A tryptophan lies on a strand of our target, a PepSY domain-containing protein from Bacillaceae. Together with a tyrosine, a methionine and an isoleucine, it makes a hydrophobic patch, flanked by loops that offer charges and hydrogen bonds.

Here is the target: MISFSKAKENALKTITDPEEIEQIEKTFHNAKKQSGIVDVTDPQYKVDLENESYYLWFNEDGTAVIMNTKDTHTIFKIDSADELEEMIQN

And here is the 94-residue minibinder we start from: EPPIYYDGRIERDGDDLTISATAERDGRTYTLYGRLLSYDEDDDSFLFLFRVQDPDGDVRNRLARVRIDAERLDDNRYRFRLFDADGNELDLLQ

The two are predicted to dock like this:
């Protein structure tokens, strides 16, 4: 089960479909490490997976930024995030 | 490269830490607001989400892990500089 929420709000969307869960996990796994200053776009989302949580931002260029809430020294970029963004909005 | 000085307030409210400051570059004023997302006590570093408004009003939200070198100017005001883990100065204005 994967839940998406805005910071400090109730869940906006919960995903239980195993194929969608696997897709989200692969997308996060394949994200590319970033260094230095990383530009993000409001709003900030929180993503709760079974064992871990991430902060998530969507950028206007179709990319996204994620960061594990328990491992905040490493920031990652998702190069193609439109499908993920649609999952939250629908 | 000349140092980048930020002048403003650094305020703690429990576990929350916020920055409200300005910086000058080439006679232009930038406004900086920062909200703490995470503090690492082992290396004394802060992960901030900064909102940087340039002189023309454009706003960029900038996520950066920083070490803060601050000099107190007044009871509630500081002059500070921001650095990465390697000691290189971070430029939030570019």
């Amino acid at each position: 089960m994967i839940s998406f929420s805005k910071a400090k709000e109730n869940a906006l969307k919960t995903i239980t479909d195993p194929e969608e869960i696997e897709q989200i996990e692969k997308t996060f796994h394949n994200a590319k490490k970033q260094s230095g200053i990383v530009d993000v776009t409001d709003p900030q989302y929180k993503v709760d997976l079974e064992n871990e949580s991430y902060y998530l931002w969507f950028n206007e260029d179709g990319t996204a930024v994620i960061m594990n809430t328990k491992d905040t020294h490493t920031i990652f970029k998702i190069d193609s995030a439109d499908e993920l963004e649609e999952m939250i909005q629908n | 490269e000349p140092p980048i000085y930020y002048d403003g307030r650094i305020e703690r409210d429990g576990d929350d830490l916020t920055i409200s400051a300005t910086a000058e570059r080439d006679g232009r004023t930038y406004t900086l607001y920062g909200r703490l997302l995470s503090y690492d006590e082992d290396d004394d570093s802060f992960l901030f989400l900064f909102r940087v408004q340039d002189p023309d009003g454009d706003v960029r939200n900038r996520l950066a892990r920083v070490r803060i070198d601050a000099e107190r100017l007044d009871d509630n005001r500081y002059r500070f500089r921001l650095f990465d883990a390697d000691g290189n100065e971070l430029d939030l204005l570019q």

All the structures and binding effects that follow are computed, and none is measured in a laboratory.

At the outset, the binder's fifth strand pairs with a target loop, Asn61 and Leu63 making backbone hydrogen bonds to the target's Val40 and Val38. The binder's Leu37 and Leu63 rest on that tryptophan, Trp57. Its Ser38, Asp40 and Arg65 meet the target's Thr72 and His73, while its Arg62, Leu90 and Leu92 gather around the target's Ile37. Each step mutates the best binder so far, which we call the template.

We begin with Arg65 to Met and Asp91 to Asn, a variant predicted to engage the target much less strongly than the template. Methionine still lies against the target's His73 but cannot replace arginine's hydrogen bond to Thr72, and the binder's Asp40 loses its bond to His73. Position 91 only grazes the target's Ile37, before and after. The lost bonds may matter, but we cannot separate the two mutations.

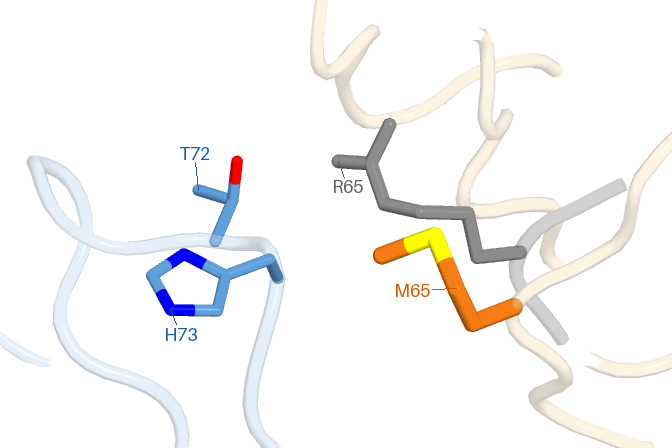
Arg65 to Met near Thr72 and His73, with the old side chain gray, the new one orange and the target's residues blue. Throughout, dashed lines are the polar contacts of just the one model drawn; only those that persist from model to model count as bonds in the text.

With Asp40 to Asn and Arg65 to Val in place, the binder is expected to bind about as well. Both positions give up their hydrogen bonds yet stay against the target's His73. The valine also reaches the target's Ile75, and the binder's Leu37 picks up Tyr55 on the target. Perhaps new packing offsets the lost polar contacts. We keep the template.

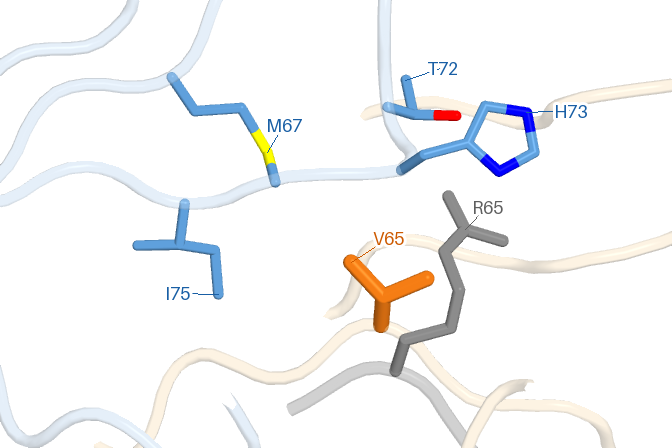
Arg65 to Val, with the target's Met67, Thr72, His73 and Ile75.

Under Asp91 to Met, predicted binding is much worse. This loop residue loses its faint touch on the target's Ile37, and its neighbour Leu92 comes away from Ile37 too. Aspartate may help shape the binder's loop, though its own contacts hardly explain so large an effect.

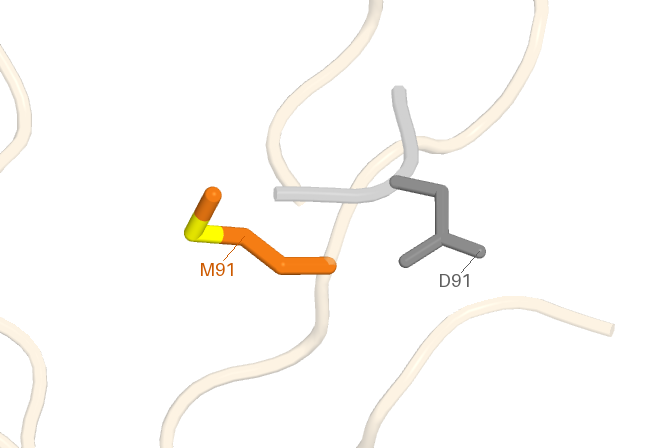
Asp91 to Met, with the old binder laid onto the new pose and no target residue close enough to draw.

Modelling Leu63 to Thr suggests much poorer binding. Leucine sits against the target's Val40, Trp57 and Ile75; with threonine, the binder cannot be placed reliably. A shorter, partly polar side chain probably covers that hydrophobic surface too poorly.

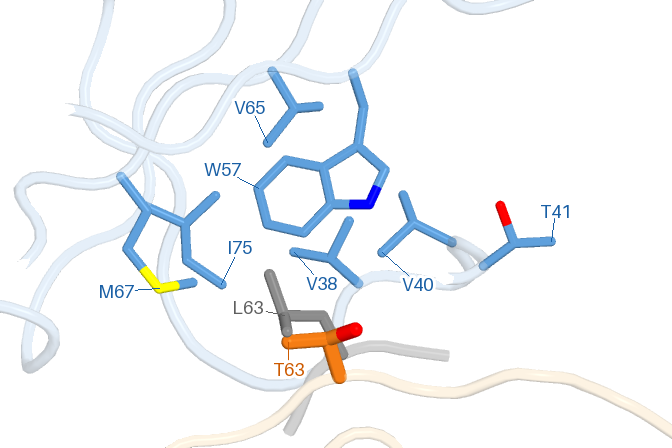
Leu63 to Thr, among target residues including Val40, Trp57 and Ile75.

The variant with Asp40 to Lys and Leu63 to Phe is predicted to engage the target far less strongly. Phenylalanine keeps leucine's contacts and adds the target's Met67, but the binder's Leu47 loses that same methionine. Lysine only brushes the target's His73, where aspartate made a hydrogen bond, and the nearby bonds rearrange. The ring's bulk, the reversed charge or both could be responsible.

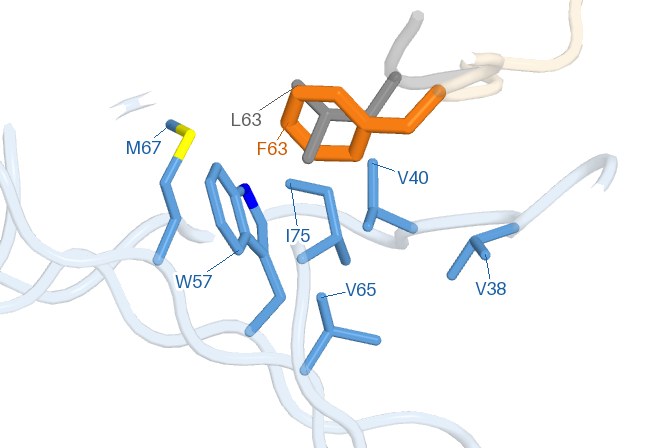
Leu63 to Phe, with the target's Val40, Trp57, Met67 and Ile75.

With Arg62 to Glu and Leu92 to Lys, we expect the binder to bind much worse. Both original residues lean on the target's Ile37, and arginine forms a salt bridge with the target's Asp39. The variant has no dependable pose, so we can only infer that an acid facing Asp39, or a charge beside Ile37, is unwelcome.

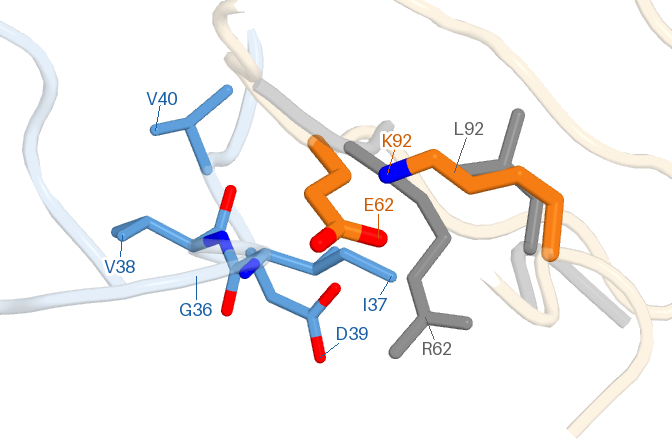
Arg62 to Glu and Leu92 to Lys, laid onto the earlier design's pose beside target residues Gly36 to Val40.

Under Leu92 to Gln alone, computed binding is much worse. Leucine supplied a nonpolar partner for the target's Ile37, and with glutamine the binder's placement becomes uncertain. This suggests that even a small hydrophobic contact from a loop helps hold the complex together.

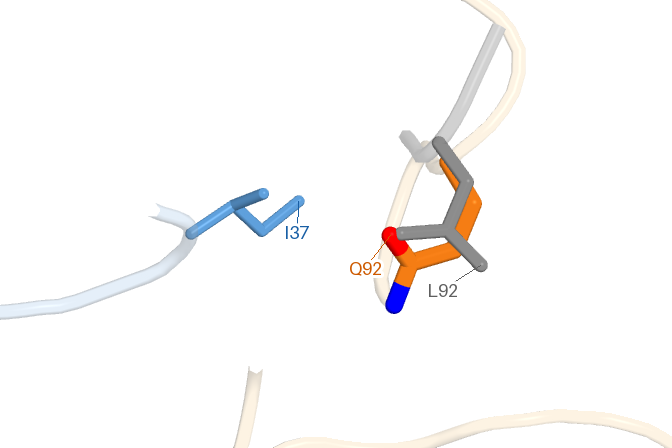
Leu92 to Gln, beside the target's Ile37.

Modelling Leu47 to Tyr together with Leu63 to Val suggests much poorer binding. Tyrosine, on the fourth strand, gains a hydrogen bond to the backbone of the target's His73, but the binder's Arg65 loses its hold on Thr72 and His73. Valine preserves the strand pairing yet falls short of the target's Ile75. Extra packing by the binder's Leu37 apparently does not compensate.

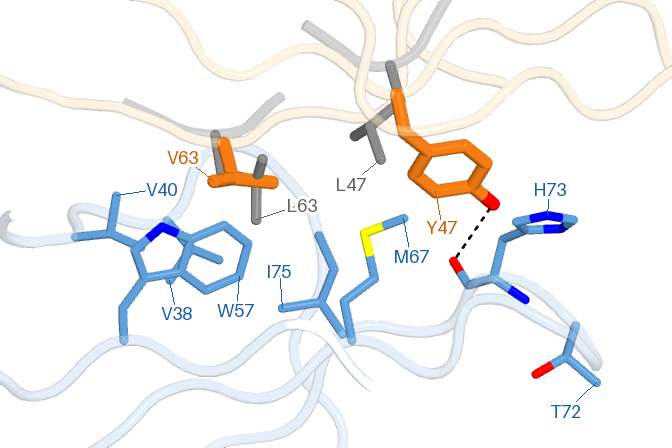
Leu63 to Val and Leu47 to Tyr, with target residues including Trp57, Met67, His73 and Ile75.

The Leu63 to Asp variant is predicted to engage the target much less strongly, and no trustworthy pose emerges. Aspartate branches like leucine, but burying its charge against the target's Val40, Trp57 and Ile75 would mean shedding water for little in return.

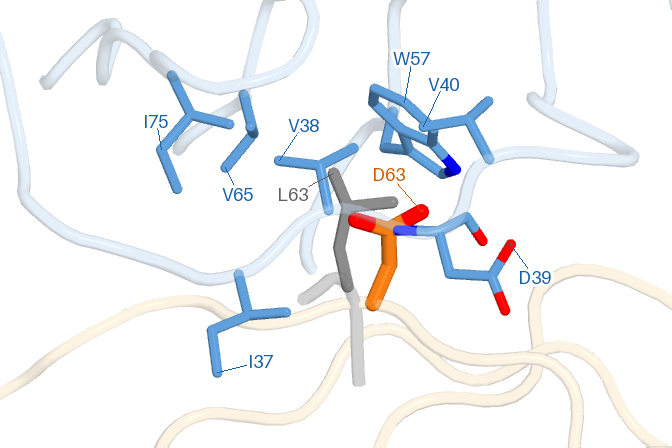
Leu63 to Asp, among target residues including Val40, Trp57 and Ile75.

With Arg65 to Tyr in place, the modelled binder binds worse. The ring touches the target's Met67, His73 and Ile75, and a hydrogen bond now goes to the backbone of Thr72. Meanwhile the binder's Leu47 loses contact with that threonine. Touching more residues is evidently no guarantee, and the contacts leave the reason unclear.

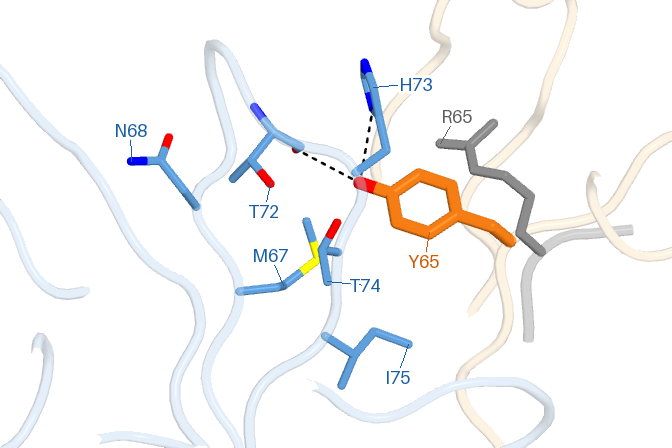
Arg65 to Tyr, with target residues including Met67, Thr72, His73 and Ile75.

Under Leu47 to Met, predicted binding is better. Methionine retains leucine's contacts with the target's Met67 and Thr72 and extends to Ile75, with nothing lost elsewhere. Its flexible, unbranched chain plausibly reaches farther into the patch without disturbing its neighbours. This variant becomes the template.

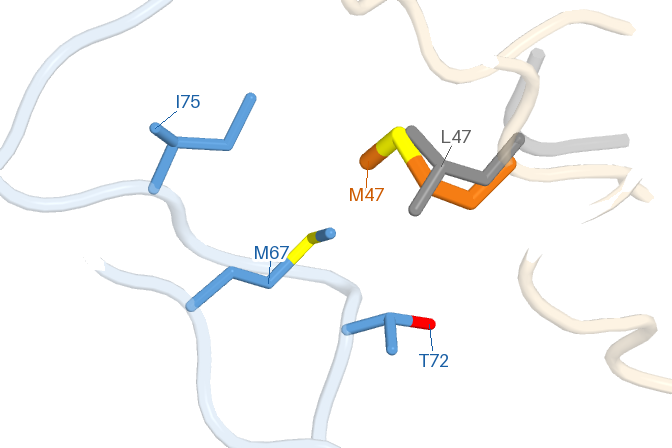
Leu47 to Met, with the target's Met67, Thr72 and Ile75.

Modelling Arg62 to Tyr on this template suggests much poorer binding. Tyrosine lies against the target's Ile37 and Asp39, but the salt bridge to Asp39 is gone, as is the hydrogen bond from the binder's Asn61 to the target's Asp42. Since the packing survives, the positive charge looks like the important loss.

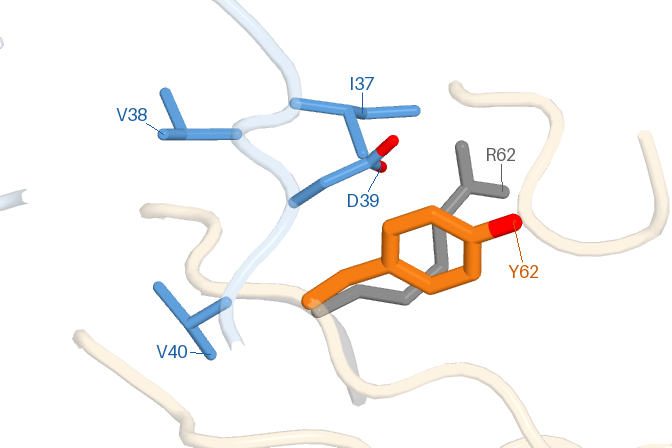
Arg62 to Tyr, beside target residues Ile37 to Val40.

The variant with Ser38 to Asp and Asp58 to Glu is predicted to engage the target more strongly than the template. On the third strand, aspartate touches and hydrogen bonds to the target's Thr72, just as serine did. Position 58, on the fifth, has no lasting target contact in either form. These contacts do not explain the gain, and neither mutation can claim it alone. Both join Met47 in the template.

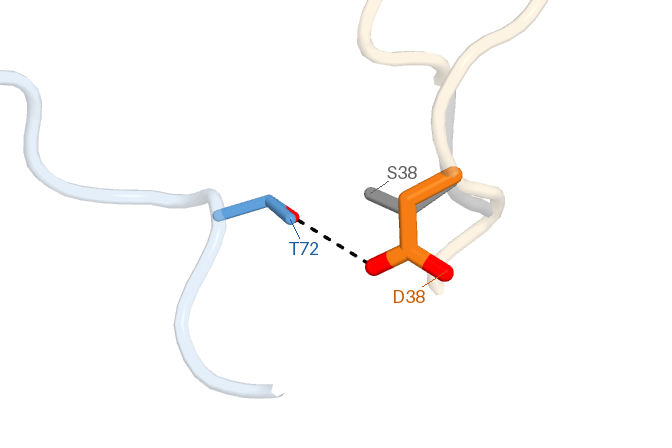
Ser38 to Asp, beside the target's Thr72.

With Leu63 to Trp in place, the binder is expected to bind much worse. The backbone bond to the target's Val38 holds, but the side chain loses the target's Val40, Trp57 and Met67. The binder's Leu37 also leaves the target's Tyr55 and Trp57, while new contacts form around His73. The large ring seems to shift the binder off the aromatic patch.

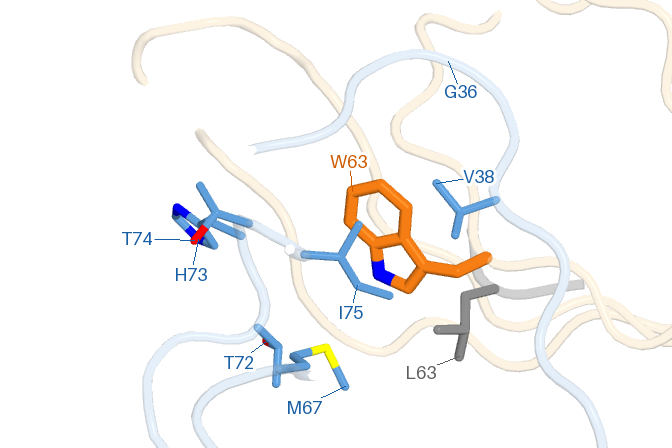
Leu63 to Trp, with target residues including Val38, Met67, His73 and Ile75.

Under Asp40 to Ser and Arg65 to Thr, computed binding is much worse. In this template both original residues hydrogen bond to the target's His73, and arginine also bonds to Thr72. Of those bonds, the shorter pair keeps only the one to Thr72's backbone, and the binder's Arg35 loses its bond to the target's Gln44. Unlike the earlier step with asparagine and valine, this one adds no hydrophobic packing, which may explain the difference.

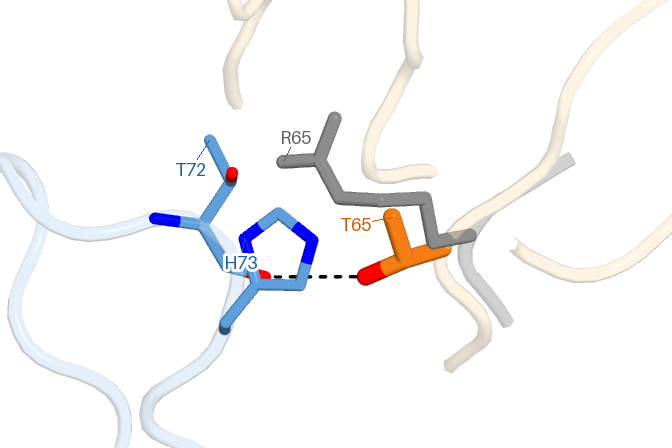
Arg65 to Thr, with the target's Thr72 and His73.

Modelling Asp38 to Gln with Ala64 to Leu suggests much poorer binding. Glutamine preserves the contacts with the target's Thr72. Leucine presses on the target's Ile37, which alanine only skimmed, but the binder's Leu90 and Leu92 lose their places there, and its Asn61 lets go of the target's Asp42. Crowding around Ile37 is plausible, although removing the charge at position 38 could also contribute.

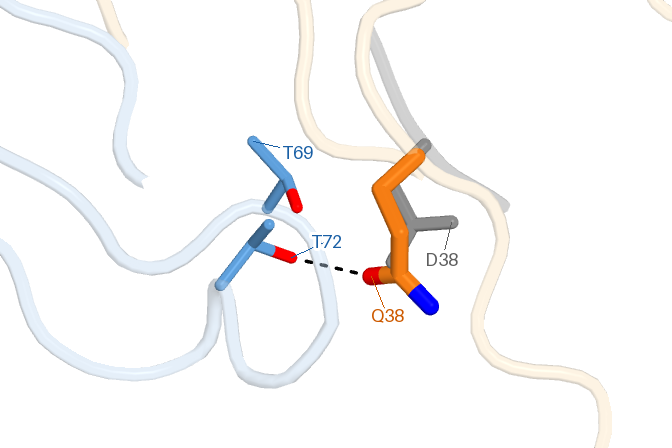
Asp38 to Gln, with the target's Thr69 and Thr72.

The Leu63 to Glu variant is predicted to engage the target far less strongly. Where leucine nestled among the target's Val40, Trp57, Met67 and Ile75, we now have no reliable arrangement to inspect. Glutamate is longer than aspartate, but presumably faces the same cost of burying a charge.

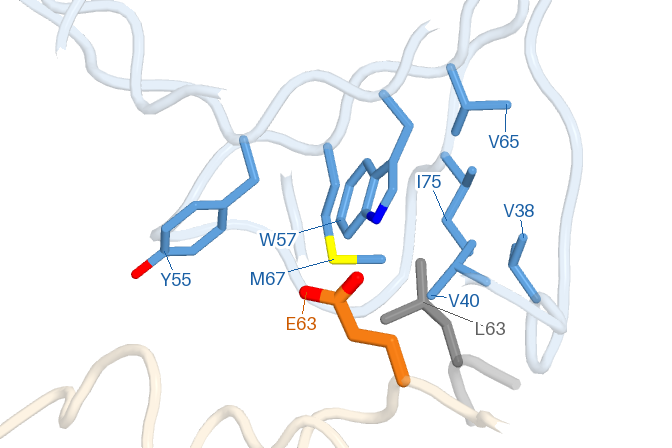
Leu63 to Glu, among target residues including Val40, Trp57, Met67 and Ile75.

With Ser45 to Ala in place, we expect the binder to bind worse. This fourth-strand serine scarcely reaches the target's His73. Yet without its hydroxyl, the binder's Arg65 loses hydrogen bonds to the target's Thr72 and His73, and Leu63 slips off the target's Met67. Serine may help position the residues that make the contacts.

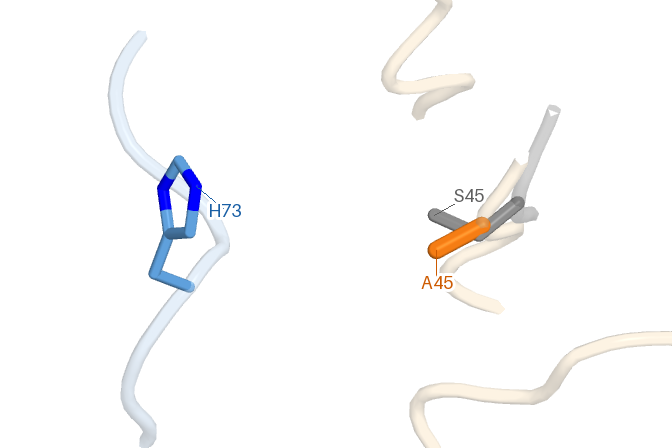
Ser45 to Ala, near the target's His73.

Under Met47 to Leu, which restores the starting residue, predicted binding is much worse. Leucine keeps the target's Met67 but misses Thr72 and Ile75. The binder's Leu37 and Leu63 also lose the target's Tyr55 and Met67, respectively. This supports the idea that methionine's reach helps the surrounding side chains settle as well.

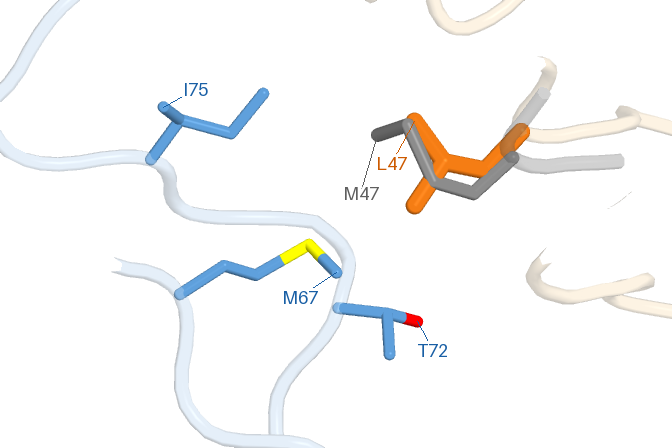
Met47 to Leu, with the target's Met67, Thr72 and Ile75.

The best design, then, carries Leu47 to Met, Ser38 to Asp and Asp58 to Glu. It is predicted to bind far better than the starting design, and its interface is modelled with confidence.

Here is its sequence: EPPIYYDGRIERDGDDLTISATAERDGRTYTLYGRLLDYDEDDDSFMFLFRVQDPDGEVRNRLARVRIDAERLDDNRYRFRLFDADGNELDLLQ

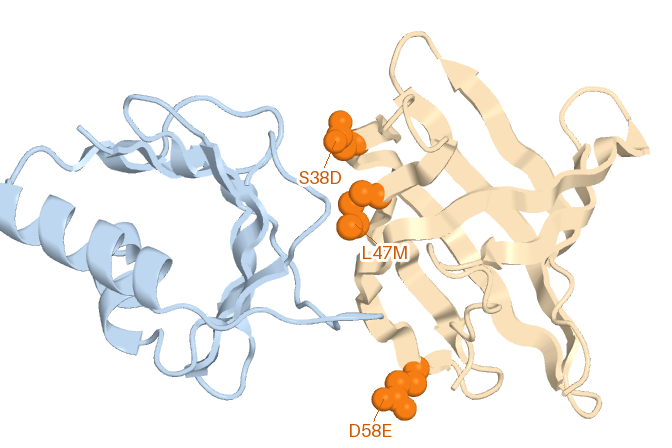
The final complex, with the target pale blue, the binder pale orange and the side chains that differ from the start as orange spheres.

So what does this target want? The predictions favor a binder strand paired with the backbone of the target's Val38 and Val40, beside a closely fitted hydrophobic centre. That means leucine at binder position 63 against the target's Trp57, methionine at 47 reaching the target's Ile75, and the untested Leu37 alongside. They also favor arginine at 62 opposite the target's Asp39, and leucine at 92 against the target's Ile37.

At the target's Thr72 and His73, the favored design offers hydrogen bonds from Asp38, Asp40 and Arg65. Asp38 is supported only together with Glu58, and asparagine at 40 with valine at 65 does about as well in the starting design. The predictions argue against polar, charged or oversized residues at binder position 63, against losing the positive charge at 62, and against a polar residue at 92. They also favor keeping the binder's Ser45 and Asp91, which hardly touch the target but appear to support the residues that do.